# Tuning a minibinder against a cupin protein

The target is a cupin domain-containing protein from Alphaproteobacteria, possibly represented here by a single domain.

Target sequence: MQARGPRPPIQHRETSMSVEIHSRKEAVVLQNPGKRSVQLLWRENAPDAAVTVTHVAMAPGAVSSRHEHPGAEQIWIVESGVAALLLGEHERREIKAGDLVRTPKGHVHGIENTGAVPFVYLTVTCPPEDMTHFYVQRQNAAETSADADPVPTEADRDGSDATRA

The starting binder has 66 residues: SRRELERQLAETQADLREVYRLAAKKEPKSPDADQSPEDKAMHKAYFAIFLVLDARRAELERRLRQ

Modelled complex:
Amino acid sequence: MQARGPRPPIQHRETSMSVEIHSRKEAVVLQNPGKRSVQLLWRENAPDAAVTVTHVAMAPGAVSSRHEHPGAEQIWIVESGVAALLLGEHERREIKAGDLVRTPKGHVHGIENTGAVPFVYLTVTCPPEDMTHFYVQRQNAAETSADADPVPTEADRDGSDATRA
Amino acid sequence: SRRELERQLAETQADLREVYRLAAKKEPKSPDADQSPEDKAMHKAYFAIFLVLDARRAELERRLRQ
């Protein structure tokens, strides 16, 4: 007679409709050549959140082509590095650490890292958007932890390589 | 020799810049834009090439630090 088994140990995450904590180590990472986007807050971990929050690092020389978000605006907070903000009709403007960029709905924008170190910024998108289709590679939380963040810290390994910094 | 490693690193970095430009041409233009199967395939191919080149860059940098 089997009076069994032990319940699997379940890690009960305390859940609340008011306060959430989302660990970077558990975040999904989306990737293109030279660009990593950590999904800190998005529909997969916070389906009722009013915004999407992503932390992005671009290697020196990397390009994010001109695109637009027809239904959303974004705010970028540049944490480190310098880049060219790519605007319509070949217009380019320099942005650097400390700058805030607002891209209203439907306004074309792109980024080229013109510096010698990673260009790092935090992005808030309102209303929320699923960023998956902008990227060719997805790394889930376990892969993120194992290989996380070779790039996104300002205290980088002292390489001056355009693709590492 | 160190000079040869530096030359190889510069070549690899130039190749990476070219891959970035080519890959960027294949990115979707908006959240709701359909990306052609050819563009999706090419974007993934550029990412695979990027991974190989970036690994080579990292190895050359490691050797130069020795």

The site spans the target's Gln31 to Gly34, Gly61 to Pro70, and Glu129 to Gln137. The binder meets it with two helices and their connecting loop. Every structure and effect described here is computed, with nothing measured.

## p.Lys44Glu

Problem: The binder's Lys44, in helix 2, rests against target Val136. What does reversing its charge do?

Solution: The design ranks far below the start, with no reliable docking. Glutamate's shorter hydrocarbon stem may cover valine less well.

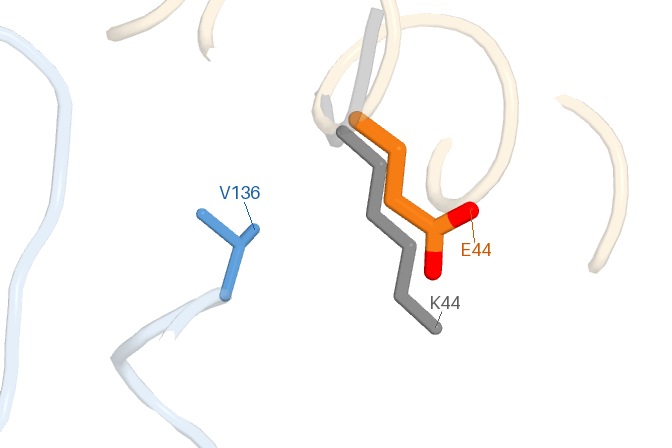
p.Lys44Glu overlaid on the earlier pose near target Val136, with the old side chain gray, the new orange and target residues blue. In every panel, a dashed line is a polar contact in that particular model; the text follows the consensus of the predictions, so the two can differ.

## p.Ala24Leu and p.His43Thr

Problem: Binder Ala24 (helix 1) touches target Val63 and hydrogen-bonds through its backbone to Ser65, while binder His43 (helix 2) meets Val136. How do leucine and threonine fare?

Solution: A much weaker binder is expected, and its placement is uncertain. Leucine may crowd a tight spot, or threonine may fall short.

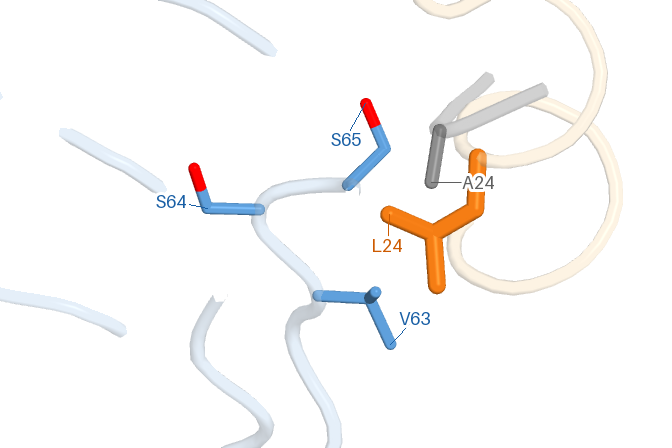
p.Ala24Leu on the earlier pose, beside target Val63, Ser64 and Ser65.

## p.Glu18Val

Problem: Binder Glu18, in helix 1, has no lasting target contact. What happens with valine?

Solution: The design ranks far lower and lacks a dependable pose. The contacts offer no explanation.

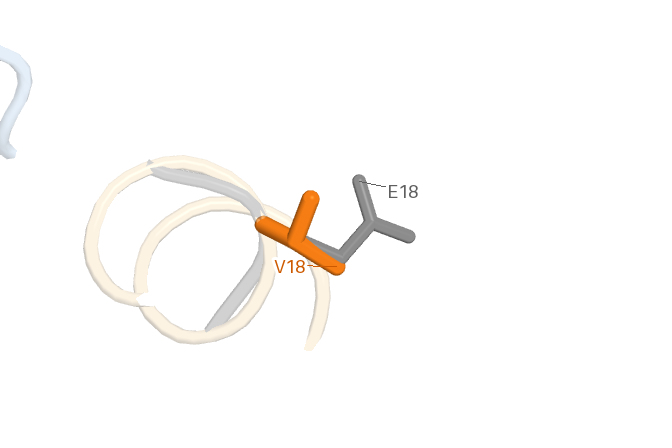
p.Glu18Val on the earlier pose, with no target residue in range.

## p.Phe50Trp and p.Arg57Glu

Problem: In helix 2, binder Phe50 covers target Pro33 and Gly34, while Arg57 has no steady partner. What do a larger ring and a reversed charge bring?

Solution: Predicted binding is much weaker, with no trustworthy pose. Either replacement could be responsible.

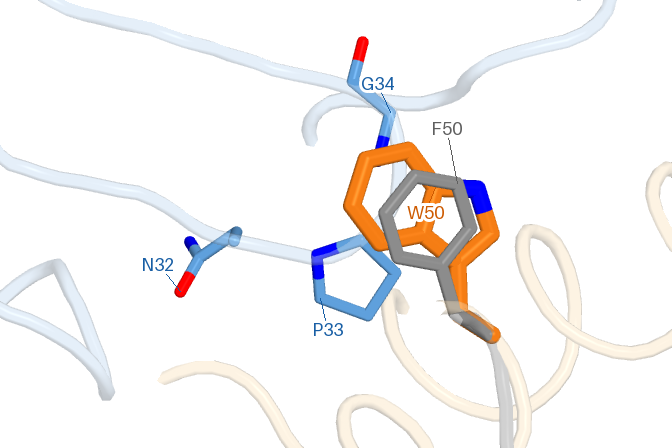
p.Phe50Trp on the earlier pose, near target Asn32, Pro33 and Gly34.

## p.Arg57Glu

Problem: What does the replacement of binder Arg57, which holds no target residue, do alone?

Solution: It too ranks far lower and docks unreliably, for reasons the contacts leave open. The previous result therefore says little about tryptophan.

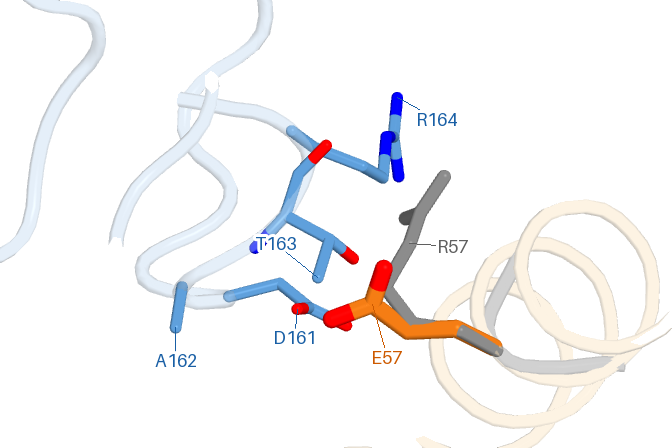
p.Arg57Glu on the earlier pose, near target Asp161 to Arg164.

## p.Ser30Asn and p.Glu61Arg

Problem: Binder Ser30, in the loop, touches target Pro70, and Glu61, in helix 2, has no regular contact. How do asparagine and arginine compare?

Solution: The design falls far below the start, with its position unresolved. The two effects cannot be separated.

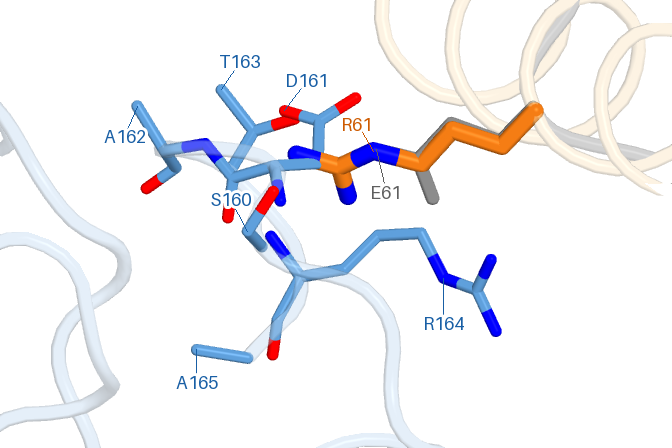
p.Glu61Arg on the earlier pose, near target Ser160 to Ala165.

## p.Ala23Ser

Problem: Binder Ala23, in helix 1, sits against target Pro33. What does adding a hydroxyl do?

Solution: The design is expected to be a much stronger binder and becomes the running best. Ser23 still touches Pro33, while binder Tyr20 gains target Ala59 and binder Glu27 loses Ser64. A subtle reseating may help, but these changes hardly explain so large a gain.

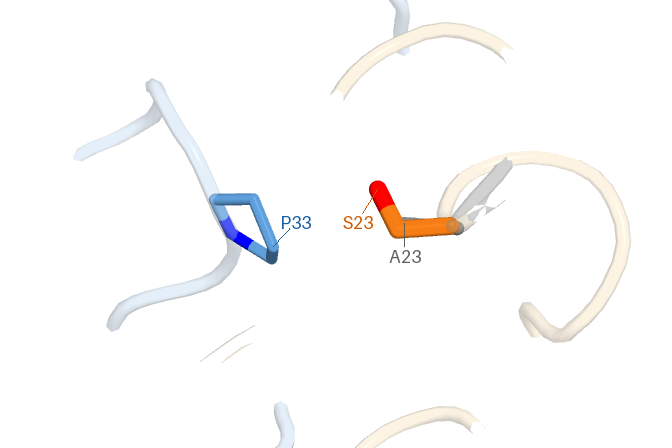
p.Ala23Ser beside target Pro33.

## p.Pro31Gln and p.Tyr46Met

Problem: Pro31, in the binder's loop, lies against target Pro70 and Phe134, and Tyr46, in helix 2, grazes Pro33. What if both become flexible chains?

Solution: The design ranks far below the running best, without a settled pose. Losing proline's rigidity may matter, though methionine could contribute.

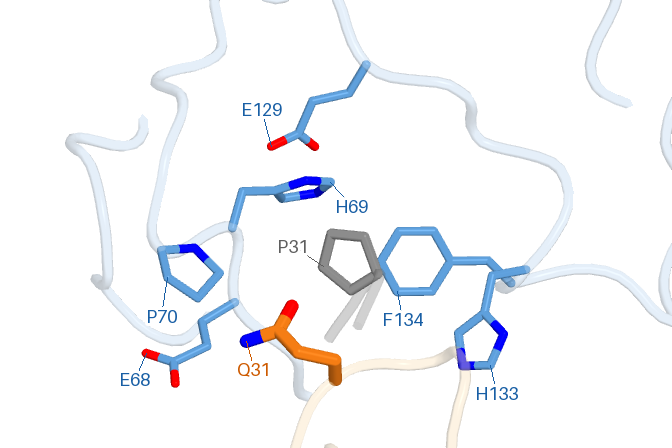
p.Pro31Gln on the earlier pose, near target Pro70, His133 and Phe134.

## p.Tyr20Ser

Problem: Binder Tyr20, in helix 1, spreads over target Pro33, Gly34, Ala59, Gly61 and Ala62. How does serine perform there?

Solution: Expected binding is much weaker. Ser20 hydrogen-bonds to the backbone of target Val63, but the ring's contacts vanish and binder Glu27 stops nestling against Ser65. One hydrogen bond apparently cannot replace that broad cover.

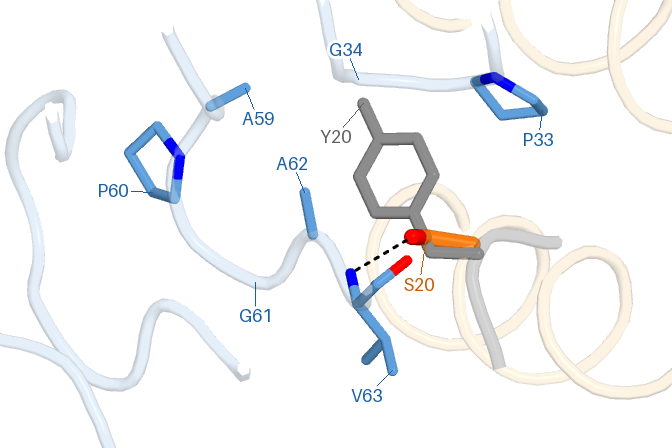
p.Tyr20Ser among target Pro33, Gly34 and Ala59 to Val63.

## p.Phe50Leu

Problem: Binder Phe50 lies over target Pro33 and Gly34. What changes with leucine?

Solution: The ranking drops sharply and the docking becomes uncertain. A flat ring probably suits proline and exposed glycine backbone better than a branched chain does.

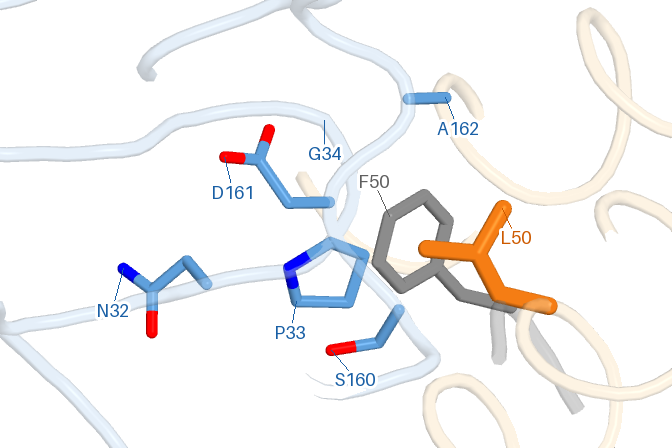
p.Phe50Leu near target Asn32 to Gly34 and Ser160 to Ala162.

## p.Ser23Gly and p.Pro28Leu

Problem: Binder Ser23 touches target Pro33, and the loop's Pro28 meets His133 and Phe134. What follows from glycine and leucine?

Solution: The design ranks far lower. Gly23 loses its contact, Leu28 only brushes its partners, and the binder shifts, giving up loop contacts with target Ser65, Glu68 and Pro70. Both replacements could loosen the backbone.

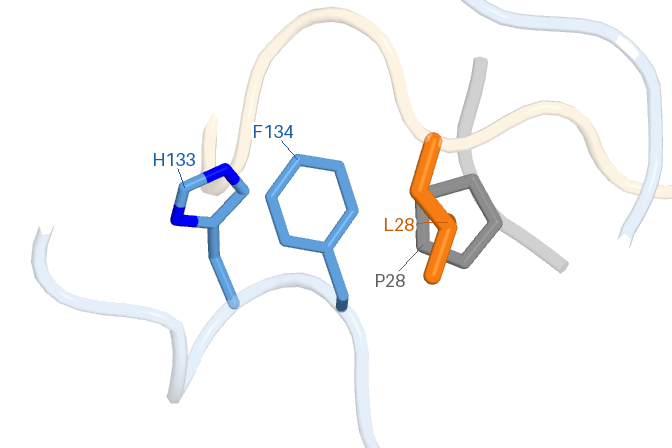
p.Pro28Leu beside target His133 and Phe134.

## p.Pro31Gly

Problem: Binder Pro31 rests on target Pro70 and Phe134. What happens without its ring?

Solution: A weaker binder is expected, though the drop is less severe. Gly31 merely skims target His133 and Phe134, suggesting that proline supplies useful surface and stiffness.

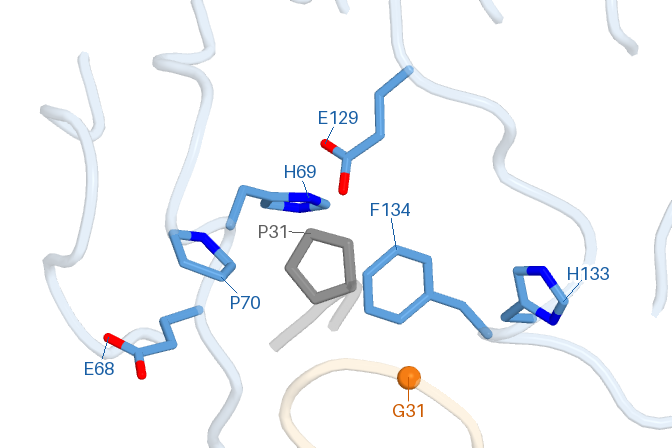
p.Pro31Gly near target Pro70, His133 and Phe134.

## p.Phe47Val

Problem: Binder Phe47, in helix 2, touches target Gln31, Asn32, Pro33, Val136 and Gln137. How does valine fare?

Solution: The design ranks far lower, with no convincing pose. Valine is probably too short to bridge these two stretches of target.

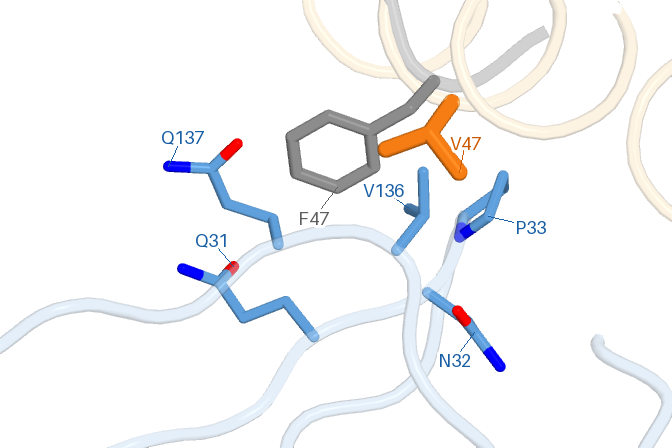
p.Phe47Val on the earlier pose, among target Gln31 to Pro33, Val136 and Gln137.

## p.Gln13Arg and p.Glu18Val

Problem: Neither Gln13 nor Glu18, both in the binder's helix 1, steadily touches the target. What do arginine and valine do together?

Solution: The design ranks higher and becomes the running best, carrying both forward with Ser23. Neither new residue makes lasting contact, and binder Glu27 lies less snugly against target Ser65, so the contacts do not explain the gain. Val18 alone ranked far lower on the starting binder, so context seems to matter.

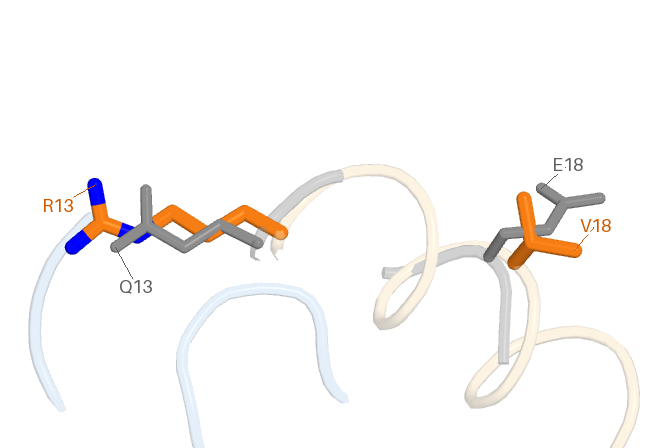
p.Gln13Arg and p.Glu18Val, with no target residue in range.

## p.Lys44Glu and p.Phe50Tyr

Problem: Binder Lys44 meets target Val136, and Phe50 covers Pro33 and Gly34. How do glutamate and tyrosine combine?

Solution: Predicted binding is much weaker and the pose is uncertain. Glu44 already ranked poorly alone, so tyrosine's effect remains unknown.

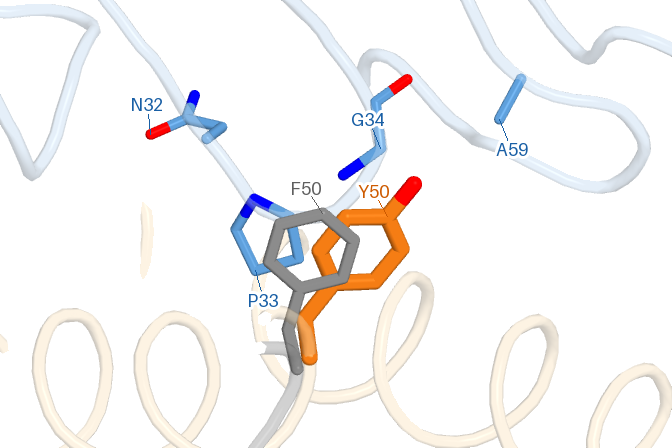
p.Phe50Tyr on the earlier pose, near target Asn32 to Gly34 and Ala59.

## p.Glu27Asp and p.Ser30Asp

Problem: In the binder's loop, Glu27 hydrogen-bonds to the backbone and side chain of target Ser65, while Ser30 grazes Glu68, Pro70, His133 and Phe134. What do two aspartates do?

Solution: The design ranks far lower. The binder moves, leaving Asp27 brushing target Arg66 and Asp30 without a partner. Binder Pro28 and Lys29 also lose their holds. Asp27 may be too short for Ser65, or target Glu68 may repel Asp30.

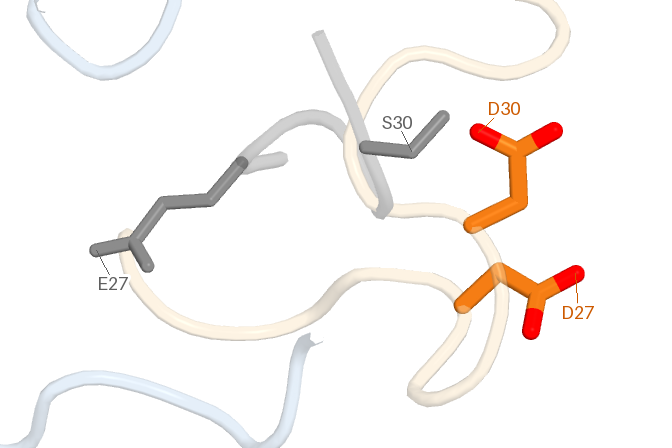
p.Glu27Asp and p.Ser30Asp, with the old binder laid onto the new pose and no target residue in range.

## p.Tyr20Gln

Problem: Binder Tyr20 now covers target Pro33, Gly34, Gly61 and Ala62. How does glutamine compare?

Solution: The design is expected to be a far weaker binder. Gln20 finds no stable partner, the pose changes, and binder Lys44 leaves target Val136. The ring likely helps seat the whole binder.

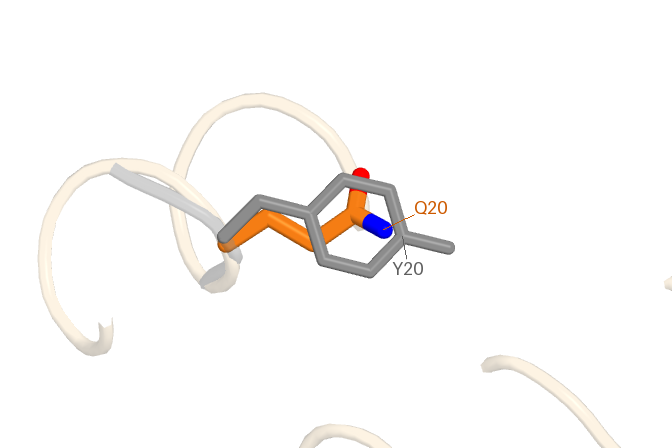
p.Tyr20Gln, with the old binder laid onto the new pose and no target residue in range.

## p.Tyr20Trp

Problem: What does tryptophan do on the same patch, where binder Tyr20 spans target Pro33 to Ala62's neighborhood?

Solution: It ranks far lower, although Trp20 keeps those contacts and adds target Ala59 and Pro60. The contacts do not explain this; tyrosine's particular shape or hydroxyl may matter.

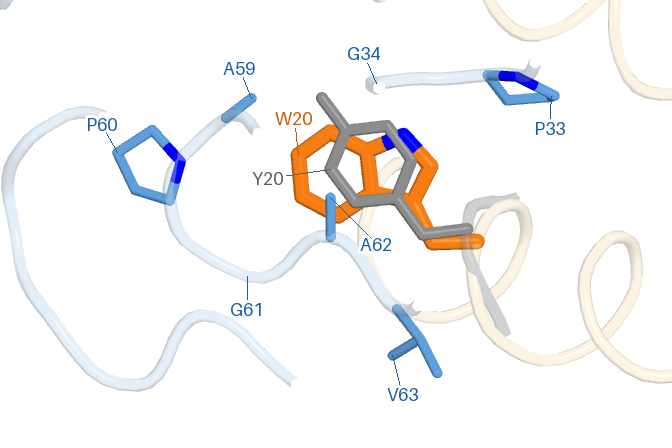
p.Tyr20Trp among target Pro33, Gly34 and Ala59 to Val63.

## p.Asp32Asn and p.Arg56Lys

Problem: Binder Asp32 (loop) and Arg56 (helix 2) lack steady target contacts. What do asparagine and lysine change?

Solution: The design ranks about level, and the running best stays. Asn32 lightly touches target His133 and Lys56 has no regular partner, consistent with mild changes outside the main interface.

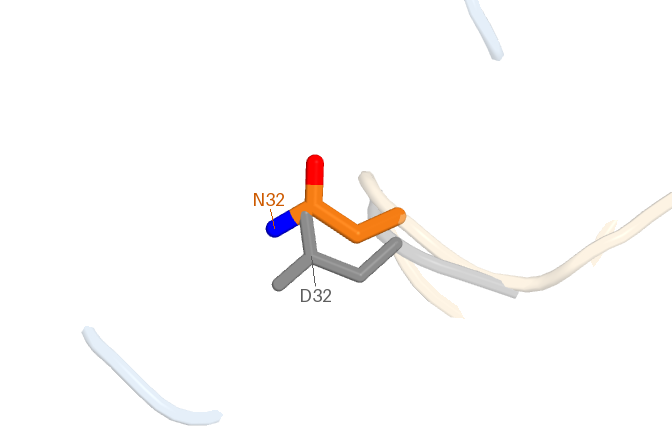
p.Asp32Asn, with no target residue in range.

## What the target wants

The best design overall carries p.Gln13Arg, p.Glu18Val and p.Ala23Ser, and ranks far above the start with a confidently predicted interface.

Final sequence: SRRELERQLAETRADLRVVYRLSAKKEPKSPDADQSPEDKAMHKAYFAIFLVLDARRAELERRLRQ

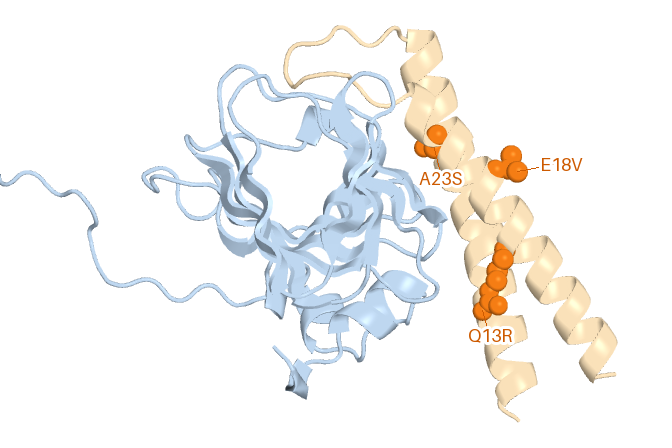
The final complex, with the target pale blue, the binder pale orange and the changed side chains as orange spheres.

The predictions favor aromatic rings around target Pro33: binder Tyr20, Phe47 and Phe50. Smaller side chains rank far lower at all three positions, as does tryptophan at 20. Beside them, serine is preferred to alanine at binder position 23.

In the binder's loop, they favor Pro31 against target Phe134. Pro28, Glu27's hydrogen bonds to target Ser65, and Lys29's backbone bond to Glu68 also look worth keeping, though none is tested alone. The final model adds a salt bridge from binder Arg21 to target Glu112, and a hydrogen bond from binder His43 to target Asn32.

The predictions disfavor glutamate at binder positions 44 and 57, and replacements likely to loosen the loop. Arg13 and Val18 are favored as a pair alongside Ser23, a reminder that positions without direct contacts can still change the ranking.